# Tuning a nanobody against a GRF-type domain protein

A helical face of oily and polar side chains, bordered by loops rich in serine and acidic residues: this is the surface our nanobody covers on a GRF-type domain-containing protein from Triticinae. Every structure and binding effect here is computed, not measured.

Target: MVSWSEGSSSSSSDDESVTSQLPRTIPCYEWSGIAHELSSRCLHREPCLRLVAFDSTDTGRRFLACAEEKAELKCNYLEWVDPEWSLALQFCLTELWSMYDKEKTRTG

Starting nanobody: QVQLVESGGGLVQPGGSLRLSCAASGSTSKIFKMGWYRQAPGEQRESVASMFLDISIDYADSVKGRFTISRDNAKNTVALQMNSLKPEDTAVYYCHAGRLGRRDTLDYWGQGTQVTVSS

Structure prediction before any mutation:
Amino acid sequence: MVSWSEGSSSSSSDDESVTSQLPRTIPCYEWSGIAHELSSRCLHREPCLRLVAFDSTDTGRRFLACAEEKAELKCNYLEWVDPEWSLALQFCLTELWSMYDKEKTRTG
Amino acid sequence: QVQLVESGGGLVQPGGSLRLSCAASGSTSKIFKMGWYRQAPGEQRESVASMFLDISIDYADSVKGRFTISRDNAKNTVALQMNSLKPEDTAVYYCHAGRLGRRDTLDYWGQGTQVTVSS
């Protein structure tokens, strides 16, 4: 039986991801590759990689991140290009992820 | 986390009015639903009124026309105006909020405030 405080293990922060972690991504040819034409620079002072989030309520948002290919050298710079989605869209994305998770558990 | 604090309960005579208020604090930017539930002794908790985003409002049939849910301009405060109160409205009233988590929705409840309607 789950109590009233079902989120008792989580912090008061809305963001459950650790600040050092970047969103999961999905390939998108129209927003990809190194953004040499933009002035944005990662913490290494290098041009950023264009990525699209595939993660929670940020799914579909374009962002810029460190282009370093080796994970141990990659910094955690993150610059969003698209603003946060409307709350209605975020609700829809949350529902879709819940459905996906349930189906994944059933087939898994 | 979201904290909900109710106020405004009390004792009132039949036909009287009360206004309940609920303030949300903490991680409130992702709240998509706020509303009121009530529970009388020995009964299951029931929905009284709810507001989904800024789109729809739903009332229990037993309170339609008598109760009005409204949102304060602060956006994180919801009120329940209860008019023409009847003894059967006697219950503990709980504020409820639905909030978006990462991949699911989360429910938060207030401590409850007693409303007693008796002559």
């Amino acid at each position: 039986m789950v109590s009233w405080s079902e989120g008792s293990s989580s912090s008061s922060s809305d963001d459950e991801s650790v600040t050092s972690q970047l969103p999961r991504t999905i390939p998108c040819y129209e927003w990809s590759g190194i953004a040499h034409e933009l002035s944005s620079r990662c913490l290494h002072r290098e041009p950023c990689l264009r990525l699209v989030a595939f993660d929670s309520t940020d799914t579909g948002r374009r962002f810029l991140a460190c282009a370093e290919e080796k994970a141990e050298l990659k910094c955690n710079y993150l610059e969003w290009v698209d603003p946060e989605w409307s709350l209605a869209l975020q609700f829809c994305l949350t529902e879709l992820w819940s459905m996906y998770d349930k189906e994944k558990t059933r087939t898994g | 986390q979201v904290q909900l604090v109710e106020s405004g309960g009390g004792l009132v005579q039949p036909g009287g009015s009360l206004r309940l208020s609920c303030a949300a604090s903490g991680s409130t930017s992702k709240i998509f639903k706020m509303g009121w539930y009530r529970q009388a002794p020995g009964e299951q908790r029931e929905s009284v009124a709810s507001m989904f985003l800024d789109i729809s409002i739903d009332y229990a049939d037993s309170v339609k026309g008598r109760f009005t849910i409204s949102r304060d301009n602060a956006k994180n405060t919801v009120a329940l105006q209860m008019n023409s109160l009847k003894p059967e409205d006697t219950a503990v009233y709980y504020c409820h909020a639905g909030r978006l988590g990462r991949r699911d929705t989360l429910d938060y409840w207030g401590q409850g405030t007693q409303v007693t309607v008796s002559s």

Numbering runs sequentially along each chain, not by an antibody scheme. Each mutant is built on and compared with the template, the best nanobody so far.

## 1. K30F/L100Y/G101T

In CDR1, K30 hydrogen-bonds to target Q90. In CDR3, L100 rests on target Q90, F91 and T94, while G101 grazes S56, T57 and T94. Would ordering K30F/L100Y/G101T give us a better binder?

Prediction: No, a much worse one.

No reliable pose emerges. The added bulk may crowd the interface, but we can't single out one mutation.

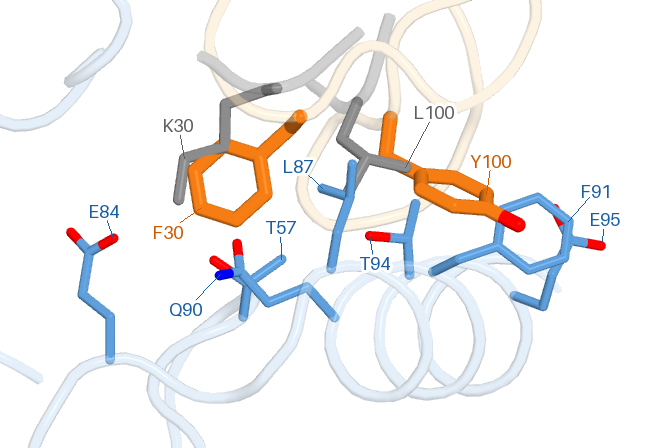
L100Y and K30F overlaid on the template's pose near target Q90, F91 and T94, with old side chains gray, new ones orange and target residues blue. These views use one predicted model apiece and draw its polar contacts as dashes; the text counts only contacts that most of the models share.

## 2. L53W

L53, in CDR2, lies against target L87 and A88. How does binding shift, if at all, with L53W?

Prediction: It shifts sharply downward.

The complex no longer settles into a credible arrangement. Tryptophan's double ring is probably too large for this spot.

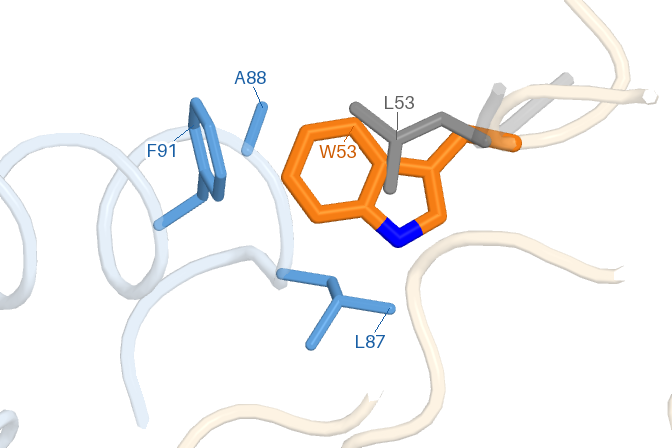
L53W overlaid on the template's pose beside target L87, A88 and F91.

## 3. S27H/S29D/R103Y

In CDR1, S27 has no lasting contact and S29 brushes target L87. CDR3's R103 leans on target W97 and forms a salt bridge with D101, but sits near the positive R24. Is binding increased, decreased or unchanged by S27H/S29D/R103Y?

Prediction: Increased.

The pose shifts, and Y103 hydrogen-bonds to target R24 and D55 while pressing against S56 and W97. H27 and D29 add no contacts. Relieving charge repulsion plausibly helps, though this mutant can't apportion credit. All three mutations enter the template.

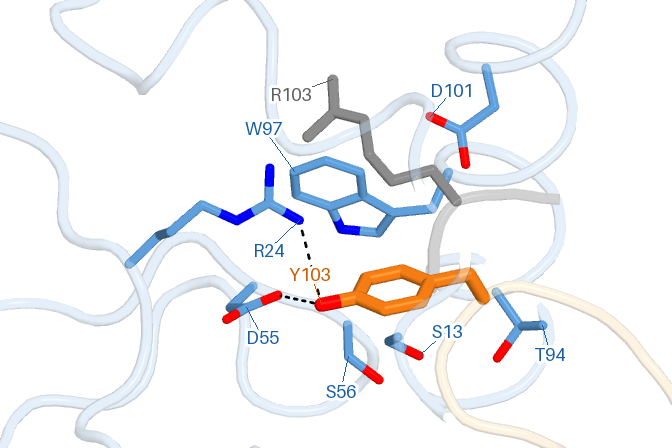
R103Y among target R24, D55, S56, W97 and D101.

## 4. L100Y

L100 now nestles against target L87, Q90, F91 and T94. Does L100Y alone make a better binder?

Prediction: No, a far worse one.

This mutation is enough to leave the pose uncertain. A long, hydroxyl-tipped ring probably can't fit where leucine meets the helix.

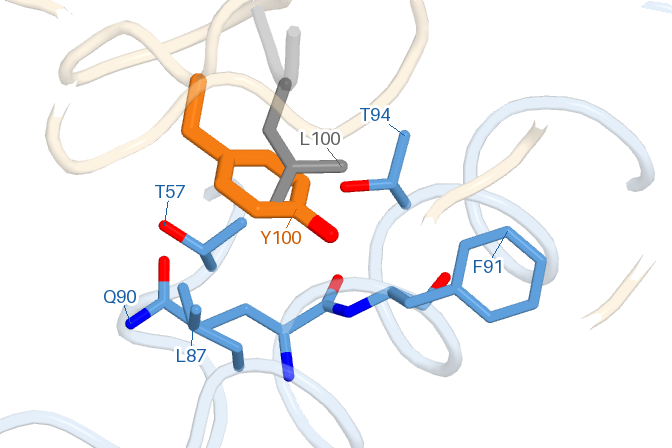
L100Y with target L87, Q90, F91 and T94.

## 5. D104K

CDR3's D104 only skims target T94 and S98. Which binds more strongly, D104K or the template?

Prediction: The mutant appears stronger.

The pose moves, yet K104 merely grazes target T94, so direct contacts don't explain the gain. Removing a negative charge may suit this acidic target. D104K is carried forward.

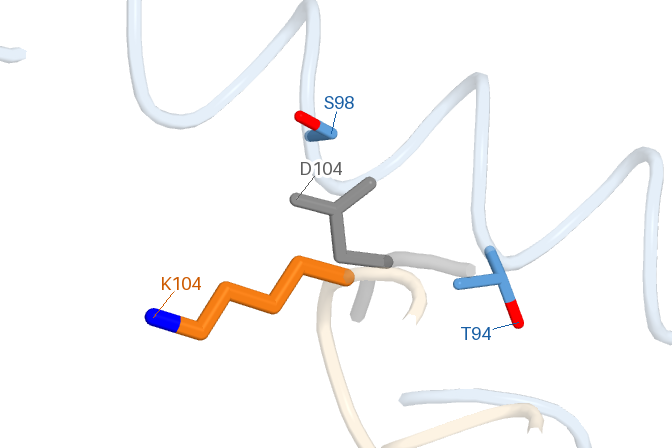
D104K beside target T94 and S98.

## 6. F32R/T105S/Y108W

CDR1's F32 and CDR3's T105 both sit against target F91, while CDR3's Y108 has no regular partner. Does F32R/T105S/Y108W leave binding intact?

Prediction: No, it severely impairs it.

No dependable pose is found. Placing a charge beside target F91 while trimming another of its partners could be costly, but the effects aren't separated.

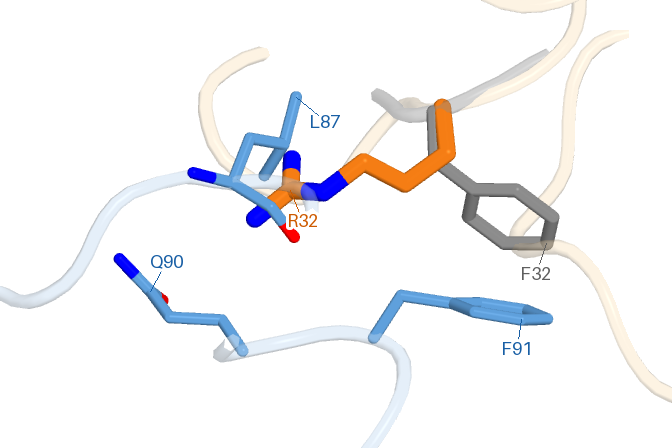
F32R overlaid on the template's pose near target L87, Q90 and F91.

## 7. H27S/F52V/L106Y

H27 makes no consistent contact, CDR2's F52 rests on target F91, and CDR3's L106 brushes target D14. Would ordering H27S/F52V/L106Y get us a better binder?

Prediction: No, a much worse one.

S27 stays unengaged, V52 loses target F91, and Y103 loses a backbone hydrogen bond with target S98. Y106 hydrogen-bonds to target D15, and both it and the nanobody's R102 lie against that residue. The losses seem to outweigh these gains, with no single mutation isolated.

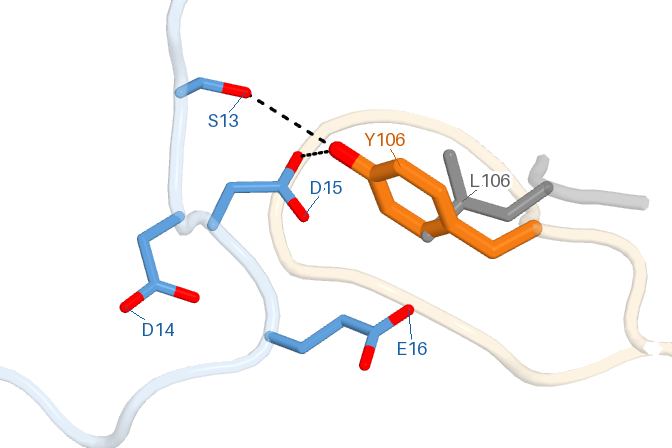
L106Y near target D14, D15 and E16.

## 8. L100I

The template's L100 contacts target L87, Q90, F91 and T94. Which way, if any, does L100I move binding?

Prediction: Upward.

I100 keeps target L87, Q90 and F91 but no longer packs against T94, which now hydrogen-bonds to the backbone of the nanobody's G101. Isoleucine is equally oily but branches earlier, perhaps letting the loop seat better. L100I joins the template.

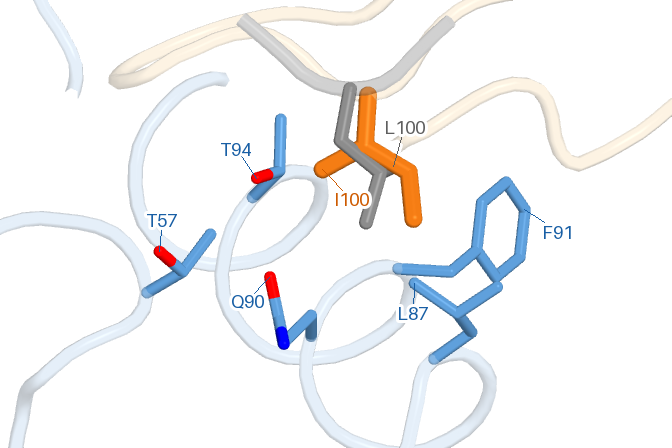
L100I against target L87, Q90, F91 and T94.

## 9. K30I

K30 donates a hydrogen bond to target Q90. Does K30I increase binding, decrease it or leave it unchanged?

Prediction: It decreases it.

I30 only glances off target L87 and Q90. With no polar tip it can't form the hydrogen bond, and it apparently offers too little packing in return.

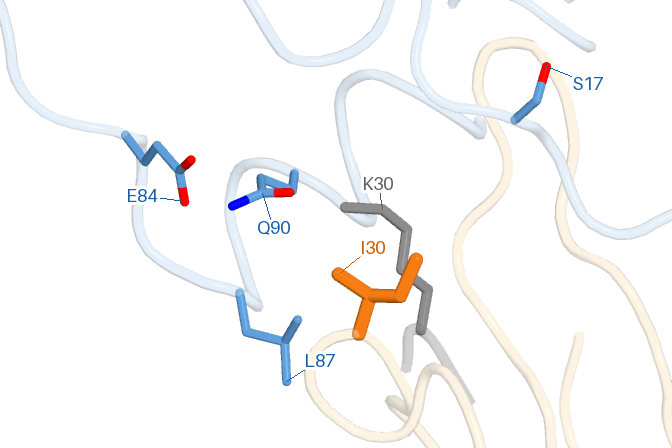
K30I near target E84, L87 and Q90.

## 10. Y103H

Y103 hydrogen-bonds to target R24 and D55, lies against S56 and W97, and pairs backbones with S98. Does Y103H improve the binder?

Prediction: No, it makes it far worse.

H103 retains target S56, W97 and S98, and gains packing and a hydrogen bond with D101. But the bonds to R24 and D55 vanish, suggesting that tyrosine's hydroxyl and reach matter more than simply having a ring.

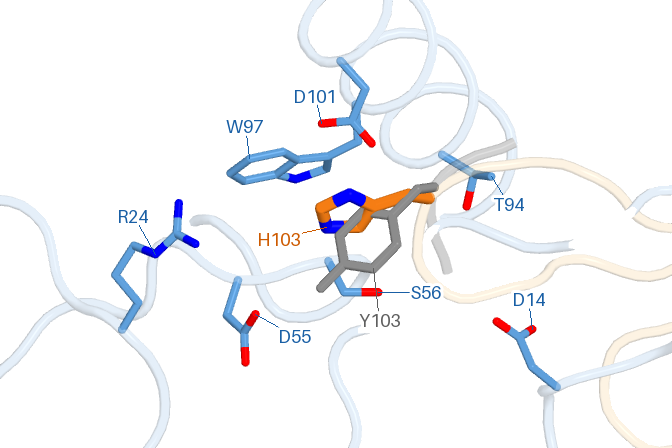
Y103H among target R24, D55, W97 and D101.

## 11. I100S

I100 fits against target L87, Q90 and F91. Ranked side by side, does I100S or the template bind more strongly?

Prediction: The template.

S100 makes only faint contact with target Q90, F91 and T94, and a new hydrogen bond from K30 to target T57 doesn't compensate. Serine seems too small and polar for a site where tyrosine seems too big.

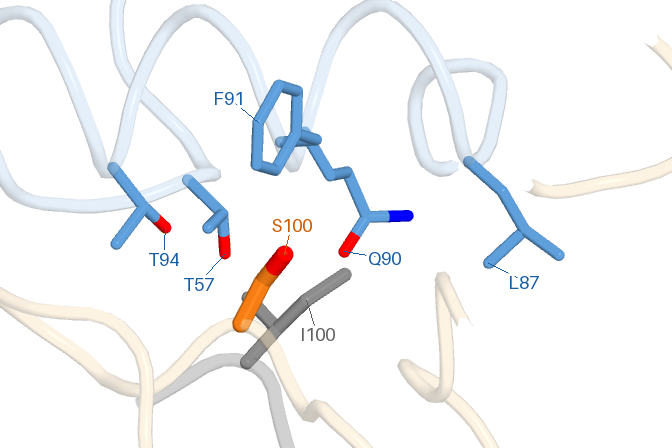
I100S with target T57, Q90, F91 and T94.

## 12. K104S

K104 lightly touches target T94 and S98. Does binding survive K104S?

Prediction: Yes, essentially untouched.

S104 skims the same residues. This suggests the earlier gain came from losing aspartate rather than adding a positive charge. The template keeps lysine.

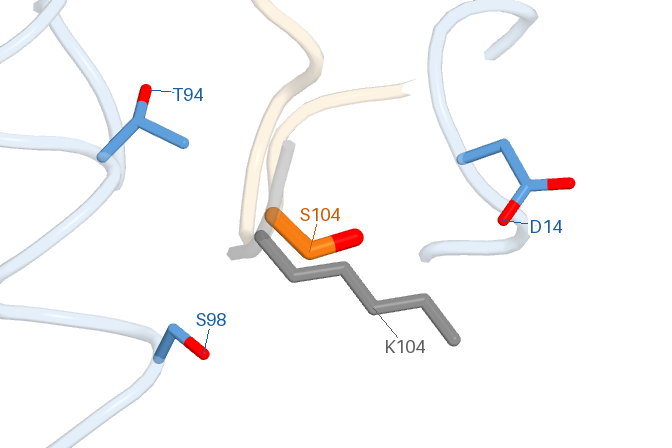
K104S near target T94 and S98.

## 13. L53F

L53 still rests on target L87 and A88. Would an order for L53F bring a better binder?

Prediction: No, an equivalent one.

F53 holds those contacts and reaches target F91, with no net benefit. There seems to be room for one ring, though not for tryptophan's two. Leucine stays.

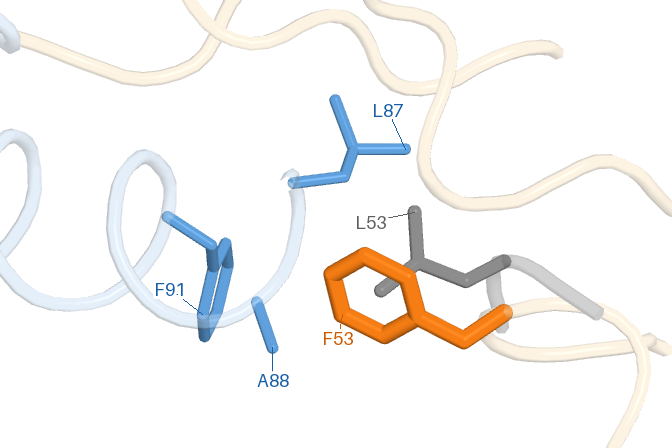
L53F against target L87, A88 and F91.

## 14. L106R

L106 now just brushes target D15. Does binding shift with L106R, and if so, how?

Prediction: It doesn't shift appreciably.

The pose changes, with salt bridges forming from R106 to target D15 and from the nanobody's R99 to target E16. Such pairs may gain little if they are exposed to water. L106R is not kept.

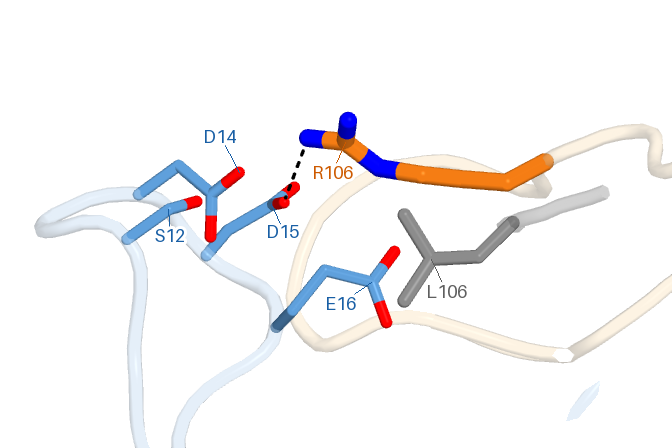
L106R near target D14, D15 and E16.

## 15. D29P

D29 grazes target L87. Should we class binding with D29P as increased, decreased or unchanged?

Prediction: Unchanged.

P29 grazes the same residue, and a salt bridge between the nanobody's R99 and target E16 again appears without benefit. Position 29 seems peripheral, and the template keeps aspartate.

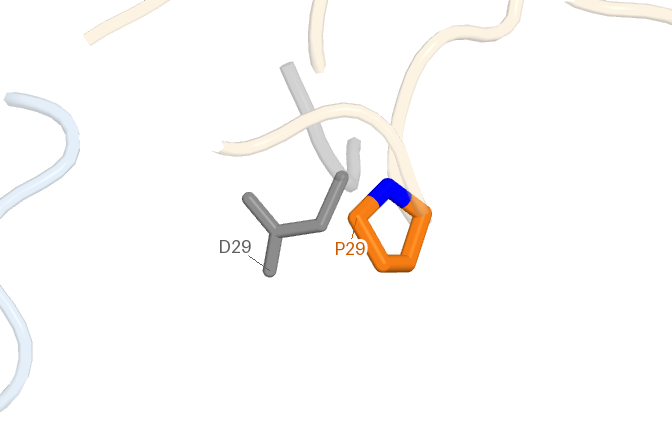
D29P, with no target residue close enough to draw.

## 16. D29L/F32Y/Y108D

D29 skims target L87, F32 lies on target F91, and Y108 lacks a stable contact. Does D29L/F32Y/Y108D make this a better binder?

Prediction: No, a much worse one.

The nanobody finds no convincing pose. A hydroxyl near target F91, or another acid facing an acidic target, might be responsible, but the mutant can't tell us.

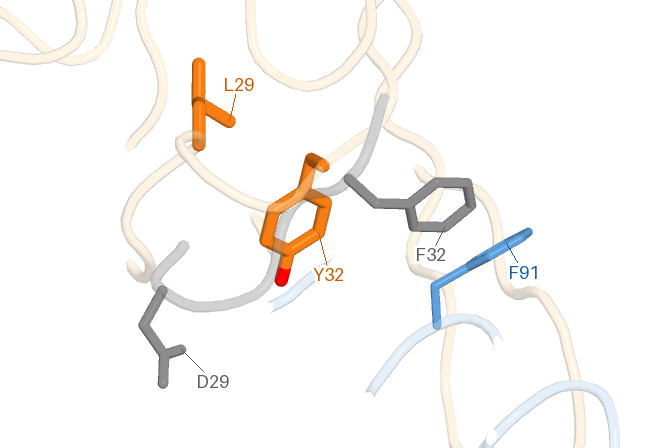
F32Y and D29L overlaid on the template's pose near target F91.

## 17. D29I/G101K/R102N

D29 brushes target L87, and G101's backbone hydrogen-bonds to target T94. CDR3's R102 forms a salt bridge with target D55 and meets S56 through packing and a backbone hydrogen bond. Which is the stronger binder, D29I/G101K/R102N or the template?

Prediction: The template, by a wide margin.

No trustworthy pose remains. Asparagine can't form the salt bridge, and lysine may not fit where glycine did, though neither is tested alone.

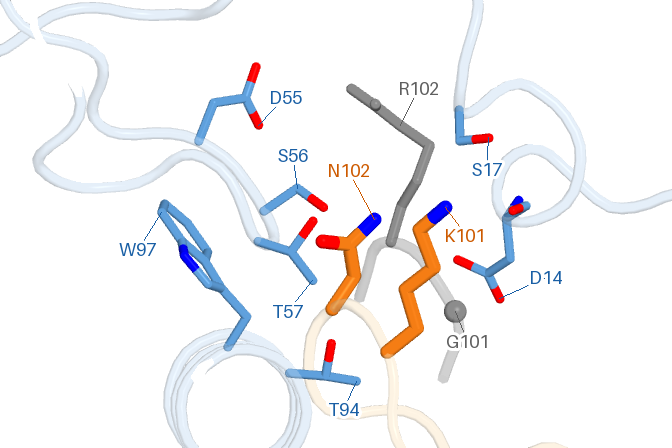
R102N and G101K overlaid on the template's pose near target D55, S56 and T94.

## 18. Y103R

Y103 links target R24 and D55 while touching S56, W97 and S98. Does reverting with Y103R leave binding intact?

Prediction: No, it impairs it.

R103 keeps target W97 and S98, regains the D101 salt bridge and adds a backbone hydrogen bond to D15. But it gives up tyrosine's hydrogen bonds and sits near the like charges of target R24 and the nanobody's K104. This supports R103Y as a contributor in mutant 3.

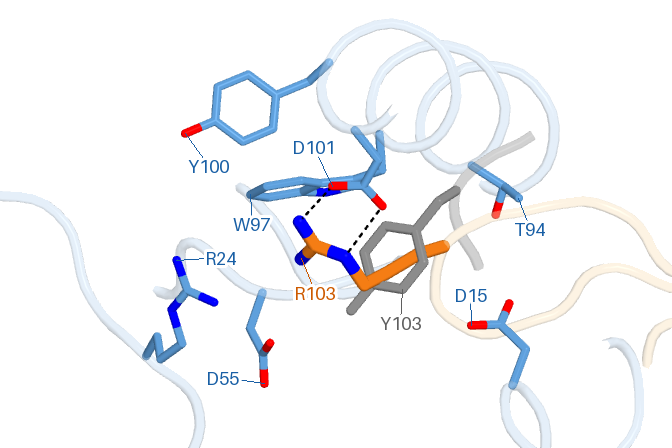
Y103R among target D15, R24, D55, W97 and D101.

## 19. I100F/T105R/Y108F

I100 meets target L87, Q90 and F91, T105 also leans on F91, and Y108 has no persistent contact. Would ordering I100F/T105R/Y108F give us a better binder?

Prediction: No, a far worse one.

The pose becomes unreliable. A ring at position 100 echoes L100Y, though arginine beside target F91 could also be at fault.

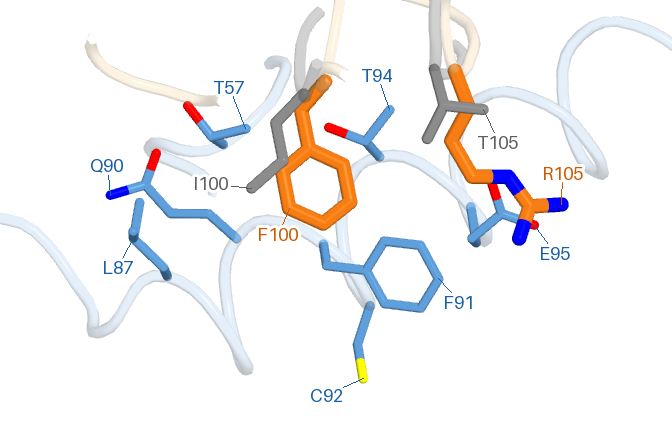
I100F and T105R overlaid on the template's pose near target L87, Q90, F91 and T94.

## What this target wants

The best design is mutant 8, which carries S27H/S29D/L100I/R103Y/D104K. It is predicted to bind far better than the starting nanobody, with a moderately confident modelled interface.

Final nanobody: QVQLVESGGGLVQPGGSLRLSCAASGHTDKIFKMGWYRQAPGEQRESVASMFLDISIDYADSVKGRFTISRDNAKNTVALQMNSLKPEDTAVYYCHAGRIGRYKTLDYWGQGTQVTVSS

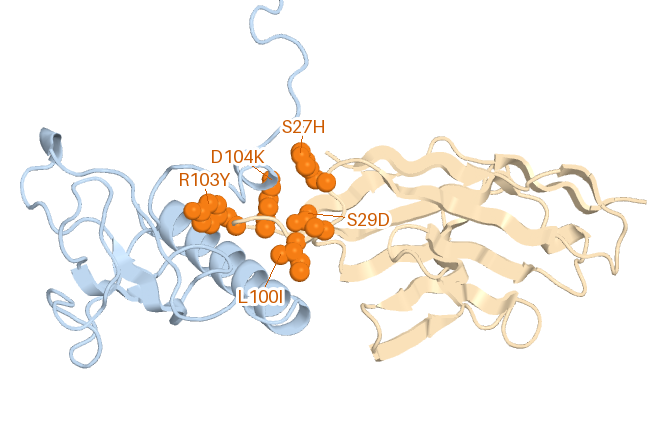
The final complex, with the target pale blue, the nanobody pale orange and the changed side chains as orange spheres.

The predictions favor a snug, largely oily cover over target L87, A88 and F91. Isoleucine does best at nanobody position 100, leucine or phenylalanine suits 53, and K30 supplies a polar tip for target Q90. F32, F52 and T105 surround target F91 and look worth keeping, although they were changed only in combinations.

Further along CDR3, the predictions favor tyrosine at 103, linking target R24 and D55 while resting on W97. G101 and R102, also changed only in combinations, hold target T94 and D55/S56. Lysine or serine is preferred over aspartate at 104, while positions 29 and 106 show some tolerance.

They disfavor tyrosine or serine at 100, tryptophan at 53, isoleucine at 30, and histidine or arginine at 103. Extra salt bridges to target D15 and E16 bring no predicted gain.